Antibody Fv design against a DUF5659 protein from Pricia

The target was a DUF5659 domain-containing protein from Pricia sp., and the sequence used may be one domain of it. The binding site combined a loop and strand near the N-terminus with neighbouring helices and the C-terminal tail.

Target sequence: MYTTSDTALATFLIVSGYPLQGIDYSRPRFKFLFSDSPELKEIASQYIAGRALTEPISFNRINKKVLRILRQQIQWGED

Starting Fv: VH: QVQLQESGPGLVKPSETLSLTCSISGVSISDYQWSWIRQSPGKGLEWIGYINFTGRTNYNPSLKSRLTISVDTSKNQFSLKITSVTAADTAVYYCASADLISAYILDYWGQGTPVTVSS VL: EIVLTQSPATLSVSPGGRASLSCRASQSVSDFLSWYQQKPGQAPRLVIYGASNRATDISPRFSGSRSGTDFNLTISRMQSGDFAVYFCQQSIDGKYTFGQGTKLEIK

Structure prediction before any mutation:
Amino acid sequence: MYTTSDTALATFLIVSGYPLQGIDYSRPRFKFLFSDSPELKEIASQYIAGRALTEPISFNRINKKVLRILRQQIQWGED
Amino acid sequence: QVQLQESGPGLVKPSETLSLTCSISGVSISDYQWSWIRQSPGKGLEWIGYINFTGRTNYNPSLKSRLTISVDTSKNQFSLKITSVTAADTAVYYCASADLISAYILDYWGQGTPVTVSS
Amino acid sequence: EIVLTQSPATLSVSPGGRASLSCRASQSVSDFLSWYQQKPGQAPRLVIYGASNRATDISPRFSGSRSGTDFNLTISRMQSGDFAVYFCQQSIDGKYTFGQGTKLEIK
Repeated sequence: MYTTSDTALATFLIVSGYPLQGIDYSRPRFKFLFSDSPELKEIASQYIAGRALTEPISFNRINKKVLRILRQQIQWGED
Repeated sequence: QVQLQESGPGLVKPSETLSLTCSISGVSISDYQWSWIRQSPGKGLEWIGYINFTGRTNYNPSLKSRLTISVDTSKNQFSLKITSVTAADTAVYYCASADLISAYILDYWGQGTPVTVSS
Repeated sequence: EIVLTQSPATLSVSPGGRASLSCRASQSVSDFLSWYQQKPGQAPRLVIYGASNRATDISPRFSGSRSGTDFNLTISRMQSGDFAVYFCQQSIDGKYTFGQGTKLEIK
């Protein structure tokens, strides 16, 4: 498994065609889970190095969906 | 609102190519991962492969050498081809979708289309 | 290679009773296990996702649970519409793997 707590990296991976397999909500931080591959690692390294390119409307749309899911999980913590 | 409908020939001769199309309505093709699943008579479900809106595919390794999955965004359709079919490819074929942010589940399914491989 | 083993193969339950169906993964799939219901002549329908979350419009009579690699689907107060075949499914390795199914039939 490839994991990250970086929401923008997770969004970039999804928009780049790497499906989100799930979210691990265990402590101390949630983690986005992806199926690991050499291709995924390469594109993630480009993001970390500040060389990632993406279509901005698609990025924004997917990022909003990711944030909505995280926001819904936070609501479960209160009565 | 998401609706998927399989179409294609119900009978295919051995050694020929099985070809199916899934027509999609009610959603943007770019929000989903598109899968083919089959179910053999008397057997469980077998995942064939998926494609997303970027054209990236992932195929079941047992079938990979014979598979092509493609997407036609202008027609809001995606398709399956399996070459060199045998009786083992006789099944009900389903198209199904997973939201890109919940790709581990198959939310929407077509009704299924039976395909028989026979002389 | 992740294998999902369902048990029993067939389960007979009286209407109004309780059914408990088991799915064991050959290795960890975290909580990424789903349950599907399939009636004759129909496509599978998602019932439970993420081990324990009910899908949209699924009765609270359905509940899912996880203990390590062992997953259970419980259906209480069985109604006529609940008698079907149930499949578990995982995708943590980027491949969709299904169990072989449990047929839930009227006792």

All structures and binding effects here were predicted by a model and are not experimental findings. Numbering is sequential along each chain, with no antibody scheme applied. Binder residues carry VH or VL, and unprefixed residues belong to the target. Each round was compared with the baseline, the best design up to that point.

At the start, VH Asp31 and VH Asp99 formed salt bridges with Arg61 and Lys65, and VH Ile101 lay against Lys65 and Ile69. CDR-H2 covered the loop from Gly17 to Pro19, VH Ala103 paired with the Leu20 backbone, and VL reached Gln21, Gly22 and Ser35.

Round 1 changed VH Leu100 to Ile in CDR-H3, and predicted engagement of the target intensified. The leucine had only grazed Ile14, Pro19, Leu20 and Ile62. The isoleucine settled against Ile14 and Ile62 and made a main-chain hydrogen bond with Leu20. As the two side chains are isomers, the gain probably came from shape, with branching nearer the backbone suiting this hydrophobic patch. This became the baseline.

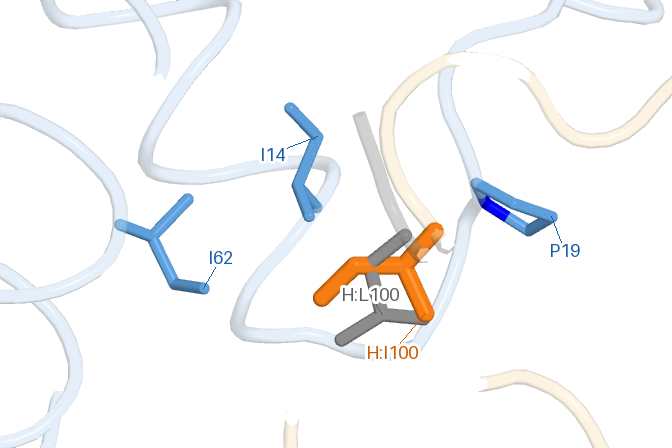
VH Leu100 to Ile beside Ile14, Pro19 and Ile62, with the old side chain in gray, the new one in orange and target residues in blue. Here and below, any dashes link polar atoms that lie close in one sampled model; a bond that most other predictions lack is treated as absent in the text.

Round 2 combined VH Ser28 to Pro, VH Asn52 to Thr and VH Ile105 to Tyr, and the binder's modelled hold tightened. VH Thr52 in CDR-H2 kept the hydrogen bond to the Gly17 backbone and added packing against Gly17 and Pro19, as its methyl group might allow. The other edited positions had no stable contact before or after. VH Thr54 gained a bond to the Ser16 backbone, while CDR-L3 lost its backbone bonding to Ser35. No edit could be credited individually, and all three were carried forward.

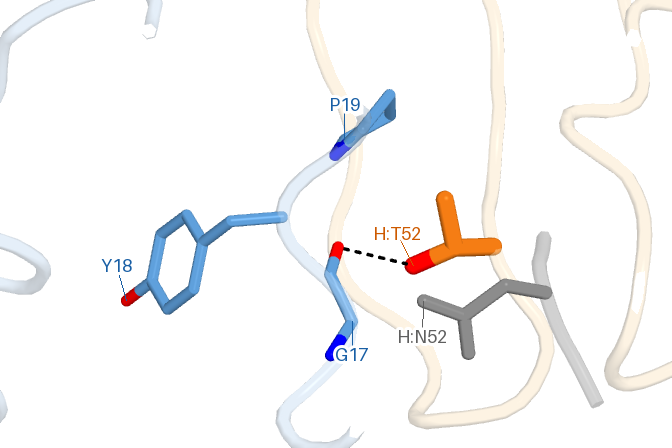
VH Asn52 to Thr near Gly17, Tyr18 and Pro19.

In round 3, grafting VH Thr52 to Asn, VH Ile100 to Leu and VH Ile101 to Ala onto the baseline greatly loosened its predicted grip. The variant could not be placed reliably, so it had no new contacts to read. Two edits restored starting residues that had been compatible with a complex. That cast suspicion on VH Ala101, which would be too short to span Ile14, Lys65 and Ile69 as the isoleucine had. The set was dropped.

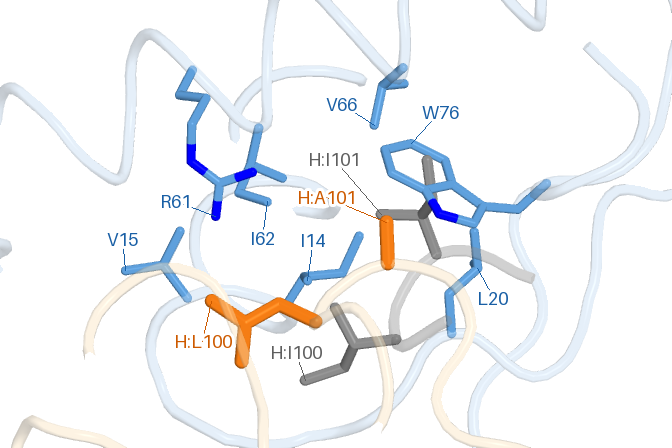
VH Ile101 to Ala and VH Ile100 to Leu, with Ile14, Leu20, Ile62 and Val66.

Round 4 incorporated VH Asp31 to Ala, VH Thr52 to Tyr, VH Arg56 to Phe and VH Ala103 to Ile, which sharply reduced predicted affinity. No trustworthy complex emerged. The edits removed the charge that paired with Arg61 and the side chains that bonded to Ser16, Gly17 and Tyr18. They also added bulk where VH Ala103 met the Leu20 backbone. Any of these could have hurt, and none was kept.

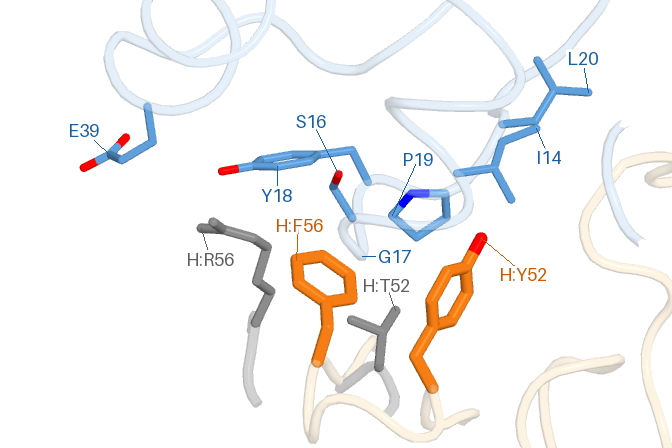
VH Thr52 to Tyr and VH Arg56 to Phe around Ser16, Gly17, Tyr18 and Pro19.

The round 5 form, with VH Asp31 to Tyr, VH Thr52 to Arg and VH Thr54 to Ala, was predicted to perform far worse than the baseline. Its position on the target was again uncertain. Tyrosine could not replace the salt bridge to Arg61, and both small hydroxyl residues that had bonded to the Ser16 and Gly17 backbone were gone. A long arginine may also have crowded that loop. The baseline stood.

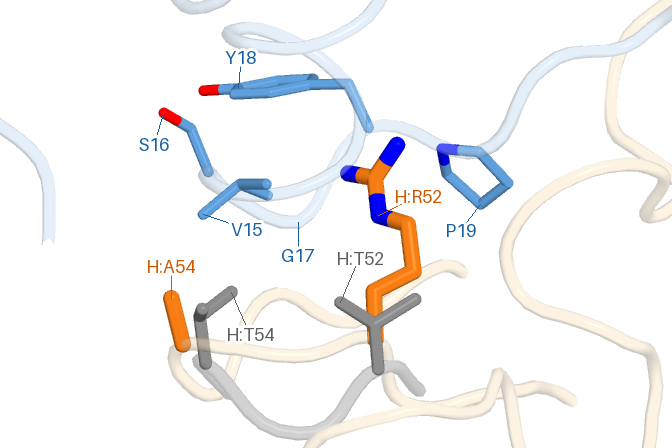
VH Thr52 to Arg and VH Thr54 to Ala beside Ser16, Gly17 and Pro19.

Round 6 tried VH Tyr50 to Phe, VH Thr54 to Asn, VH Asp99 to Asn and VH Ile100 to Tyr, and computed engagement waned severely. Without a dependable binding mode, only the old contacts offered clues. VH Asn99 lacked the charge that had paired with Lys65, and VH Tyr100 may have been too large for the space by Ile14 and Pro19. The other edits altered residues touching Pro19 and Ser16. All were discarded.

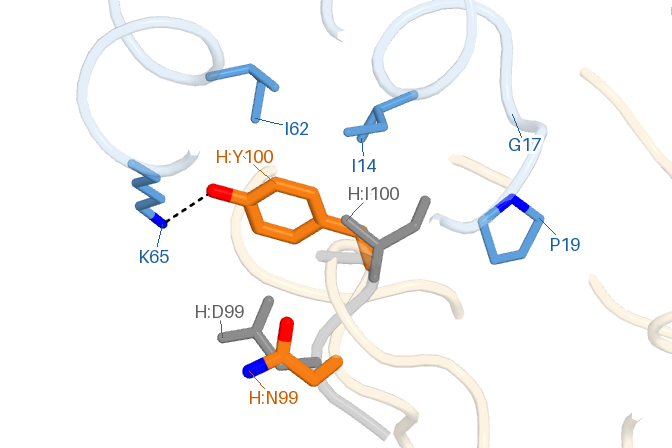
VH Ile100 to Tyr and VH Asp99 to Asn near Ile14, Pro19, Ile62 and Lys65.

With round 7's VH Ile100 to Leu, VH Ala103 to Leu, VH Tyr104 to Gly and VL Ile92 to Phe, the predicted hold loosened drastically. The model found no convincing placement. The set undid round 1, enlarged a residue paired with Leu20, removed the ring resting on Gln21 and added one where VL had only brushed Met1 and Gln21. Disturbed backbone pairing in CDR-H3 was one plausible cause. Nothing was retained.

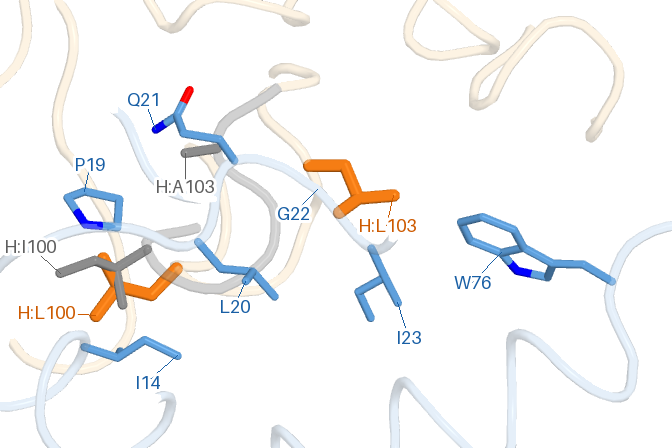
VH Ile100 to Leu and VH Ala103 to Leu, with Ile14, Pro19, Leu20 and Gln21.

Round 8 grafted on VH Ser30 to Gly, VH Tyr50 to Phe, VH Ile100 to Val and VL Gly94 to Ile, leaving a much weaker predicted grip. VH Val100 touched Ile62 but gave up the isoleucine's contacts with Ile14 and Pro19 and its bond to Leu20. VH Phe50 still met Pro19, and the other two sites stayed marginal. CDR-H2 also lost its bonds to the Ser16 and Gly17 backbone. Valine may have underfilled the patch, though it was not tested alone. The baseline was unchanged.

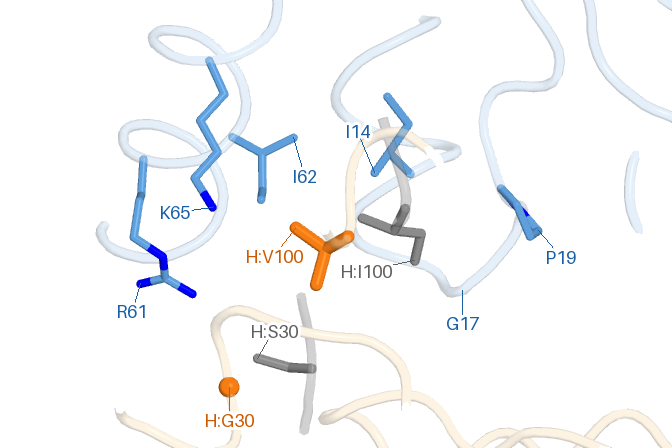
VH Ile100 to Val and VH Ser30 to Gly, with Ile14, Pro19, Arg61 and Ile62.

Incorporating VH Ser102 to Phe and VL Phe32 to Lys in round 9 boosted predicted affinity. The serine in CDR-H3 had hardly reached Leu20 and Ile69, whereas the phenylalanine lay against both and against Ile74 through Gly77, including Trp76. An aromatic ring plausibly suited this largely hydrophobic surface. In CDR-L1, VL Lys32 traded contacts with Gly22, Ile23 and Leu33 for a bond to the Gln21 backbone and packing against Gln21 and Trp76.

The binder also shifted. VH Asp31 gained a salt bridge to Lys65, VH Phe53 reached Ser58, and VH Arg56 bonded to the Gly17 backbone in place of VH Thr52, while some Pro19 contacts disappeared. The pair went into the baseline with their shares of the gain unresolved.

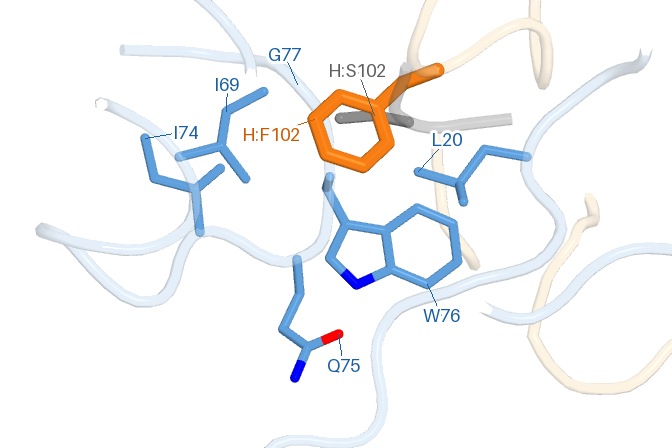
VH Ser102 to Phe among Leu20, Ile69, Ile74 and Trp76.

Round 10 changed only VH Phe53 to Gln, and this form was predicted to perform worse than the baseline. The CDR-H2 ring had rested on Val15 and Ser58, while glutamine merely skimmed Ser58. VH Phe102 lost part of its contact with the tail, and gains by VH Asp31 at Arg61 and VH Ile101 at Leu20 did not compensate. A polar side chain seemed less suitable here than a hydrophobic one, and the edit was dropped.

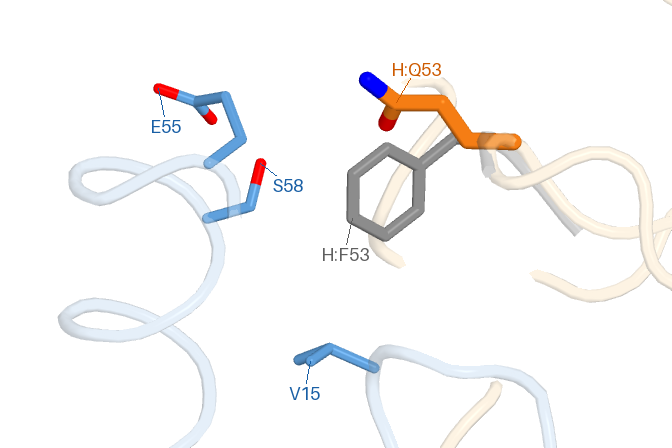
VH Phe53 to Gln near Val15, Glu55 and Ser58.

Round 11 brought VH Tyr50 to Leu, VH Ile101 to Tyr, VL Tyr49 to Phe and VL Gly50 to Met, and predicted engagement fell steeply. No credible complex was obtained. VH Ile101 had nestled among Ile14, Ile62, Lys65 and Ile69, where tyrosine might not fit. The framework residue VL Tyr49 had touched Trp76 and Glu78, while the other two sites had made only glancing contact. The cause could not be isolated, and the baseline stayed.

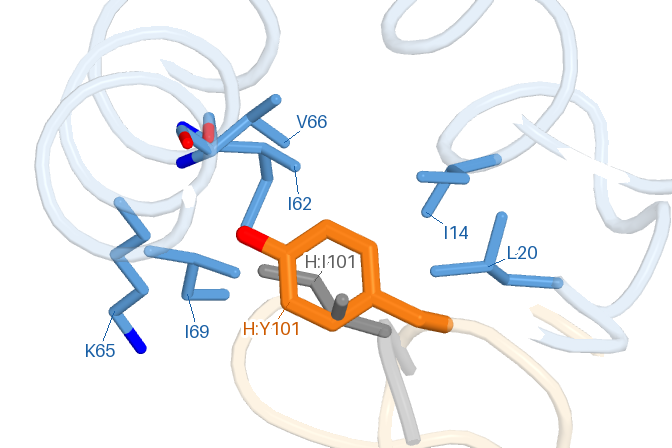
VH Ile101 to Tyr, with the variant laid onto the earlier design's pose, among Ile14, Ile62, Lys65 and Ile69.

With VL Asp93 to Asn and VL Gly94 to Gln in round 12, the modelled hold was essentially unchanged. VL Asn93 preserved the hydrogen bonds to Gln21 and Ser35, suggesting that this CDR-L3 position needed no charge. VL Gln94 firmed up a faint contact with Pro19, while CDR-H3 both gained and lost contacts around Leu20. Neither edit was adopted.

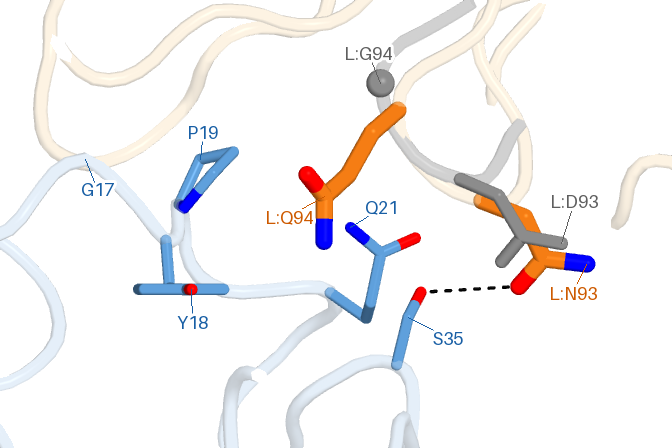
VL Gly94 to Gln and VL Asp93 to Asn beside Pro19, Gln21 and Ser35.

Grafting VH Thr54 to Asn and VL Lys32 to Tyr in round 13 loosened the predicted grip considerably. VH Asn54 turned a light touch into bonds with the Val15 and Ser16 backbone. VL Tyr32 left Gln21 and Trp76 for Gly22 and a bond to the Ile23 backbone. The salt bridge from VH Asp31 to Lys65 and the bond from VH Arg56 to Gly17 were lost. The new local bonds may have come at the expense of the overall fit, and both edits were rejected.

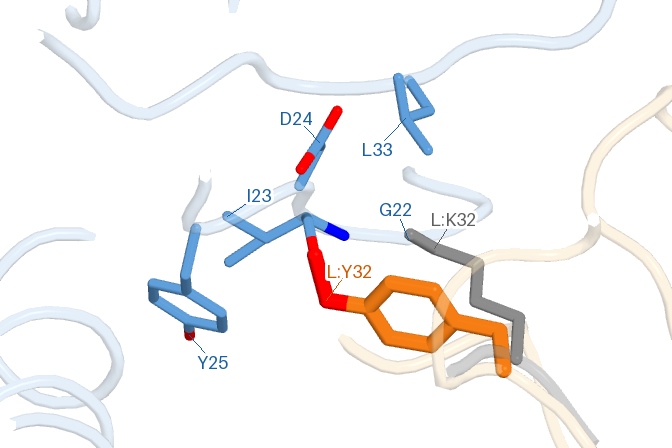
VL Lys32 to Tyr, with the old binder laid onto the new pose, near Gly22, Ile23 and Leu33.

Round 14 incorporated VH Pro28 to Glu and VH Tyr104 to Ser, with no appreciable change in predicted affinity. VH Glu28 touched Arg61 as the proline had come to do, but formed no salt bridge. VH Ser104 kept contact with Trp76 while losing Gln21 and the bond to the Leu20 backbone. VH Ile101 picked up a Leu20 bond, which may have made the tyrosine dispensable. The baseline was kept.

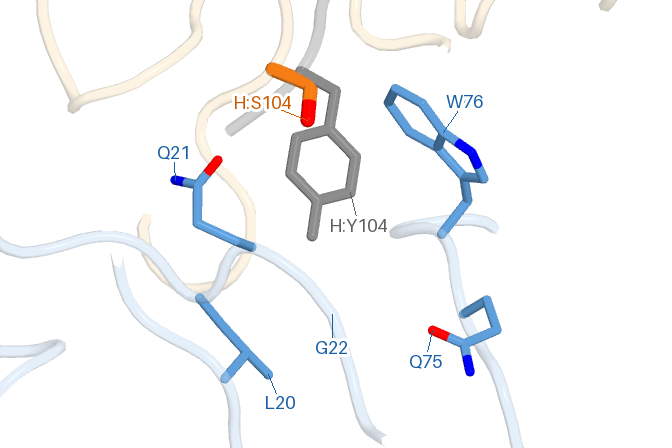
VH Tyr104 to Ser near Leu20, Gln21 and Trp76.

The round 15 form, carrying VH Phe53 to Leu, VH Tyr104 to Leu, VL Val29 to Ile and VL Ile92 to Val, was predicted to outperform the baseline. VH Leu104 kept only the tyrosine's Trp76 contact, and VH Ile101 again bonded to Leu20. VH Asp31 added packing against Arg61 and Ile62. Neither VL site had lasting contact before or after. VH Leu53 had none either, so the ring's contacts with Val15 and Ser58 were evidently not indispensable. The edited residues' own contacts did not explain the gain, but all four were kept.

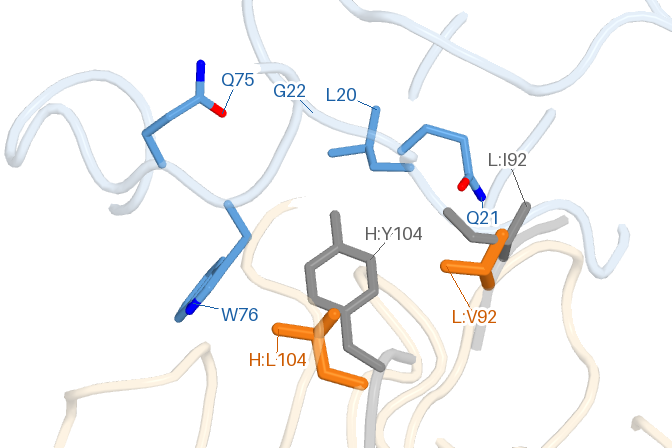
VH Tyr104 to Leu and VL Ile92 to Val, with Leu20, Gln21 and Trp76.

That variant was the best overall, with a confidently modelled interface and far better predicted binding than the start. It retained the edits from rounds 1, 2, 9 and 15.

Final Fv: VH: QVQLQESGPGLVKPSETLSLTCSISGVPISDYQWSWIRQSPGKGLEWIGYITLTGRTNYNPSLKSRLTISVDTSKNQFSLKITSVTAADTAVYYCASADIIFALYLDYWGQGTPVTVSS VL: EIVLTQSPATLSVSPGGRASLSCRASQSISDKLSWYQQKPGQAPRLVIYGASNRATDISPRFSGSRSGTDFNLTISRMQSGDFAVYFCQQSVDGKYTFGQGTKLEIK

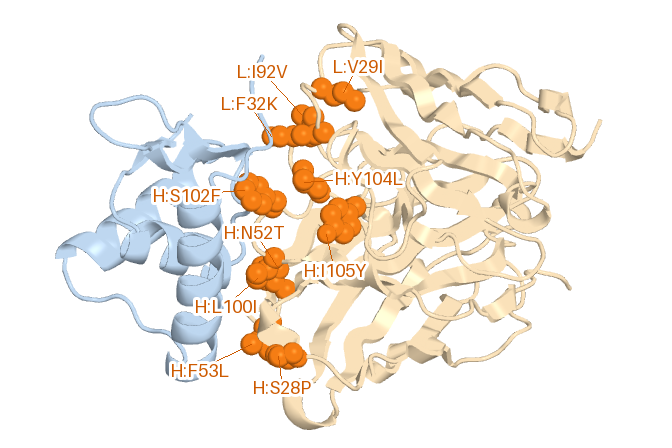
The whole final complex, with the target in pale blue, the binder in pale orange and side chains that differ from the start as orange spheres.

The predictions favored a hydrophobic CDR-H3 at the centre of this interface. They preferred isoleucine at VH 100 against Ile14, isoleucine at VH 101 between Ile14, Ile62, Lys65 and Ile69, and phenylalanine at VH 102 against Leu20, Ile69 and Trp76. A main-chain bond to Leu20 accompanied that packing. VH 103 stayed small beside Pro19, while VH 104 accepted several side chains.

Around this core, the favored design used polar and charged partners. VH Asp31 paired with Arg61 and Lys65, VH Ser30 bonded to Ser58 and Arg61, VH Arg56 bonded to the Gly17 backbone, and VL Lys32 bonded to Gln21. At the tail, VL Ser30 met the Gly77 backbone, VL Asp31 lay against Trp76 and VL Arg66 paired with Asp79.

The predictions argued against glutamine at VH 53. They also disfavored sets that resized VH 100 or VH 101, enlarged VH 52 or VH 103, replaced VH Thr54, removed the acid at VH 31 or put tyrosine at VL 32, although those edits were only tested in combination.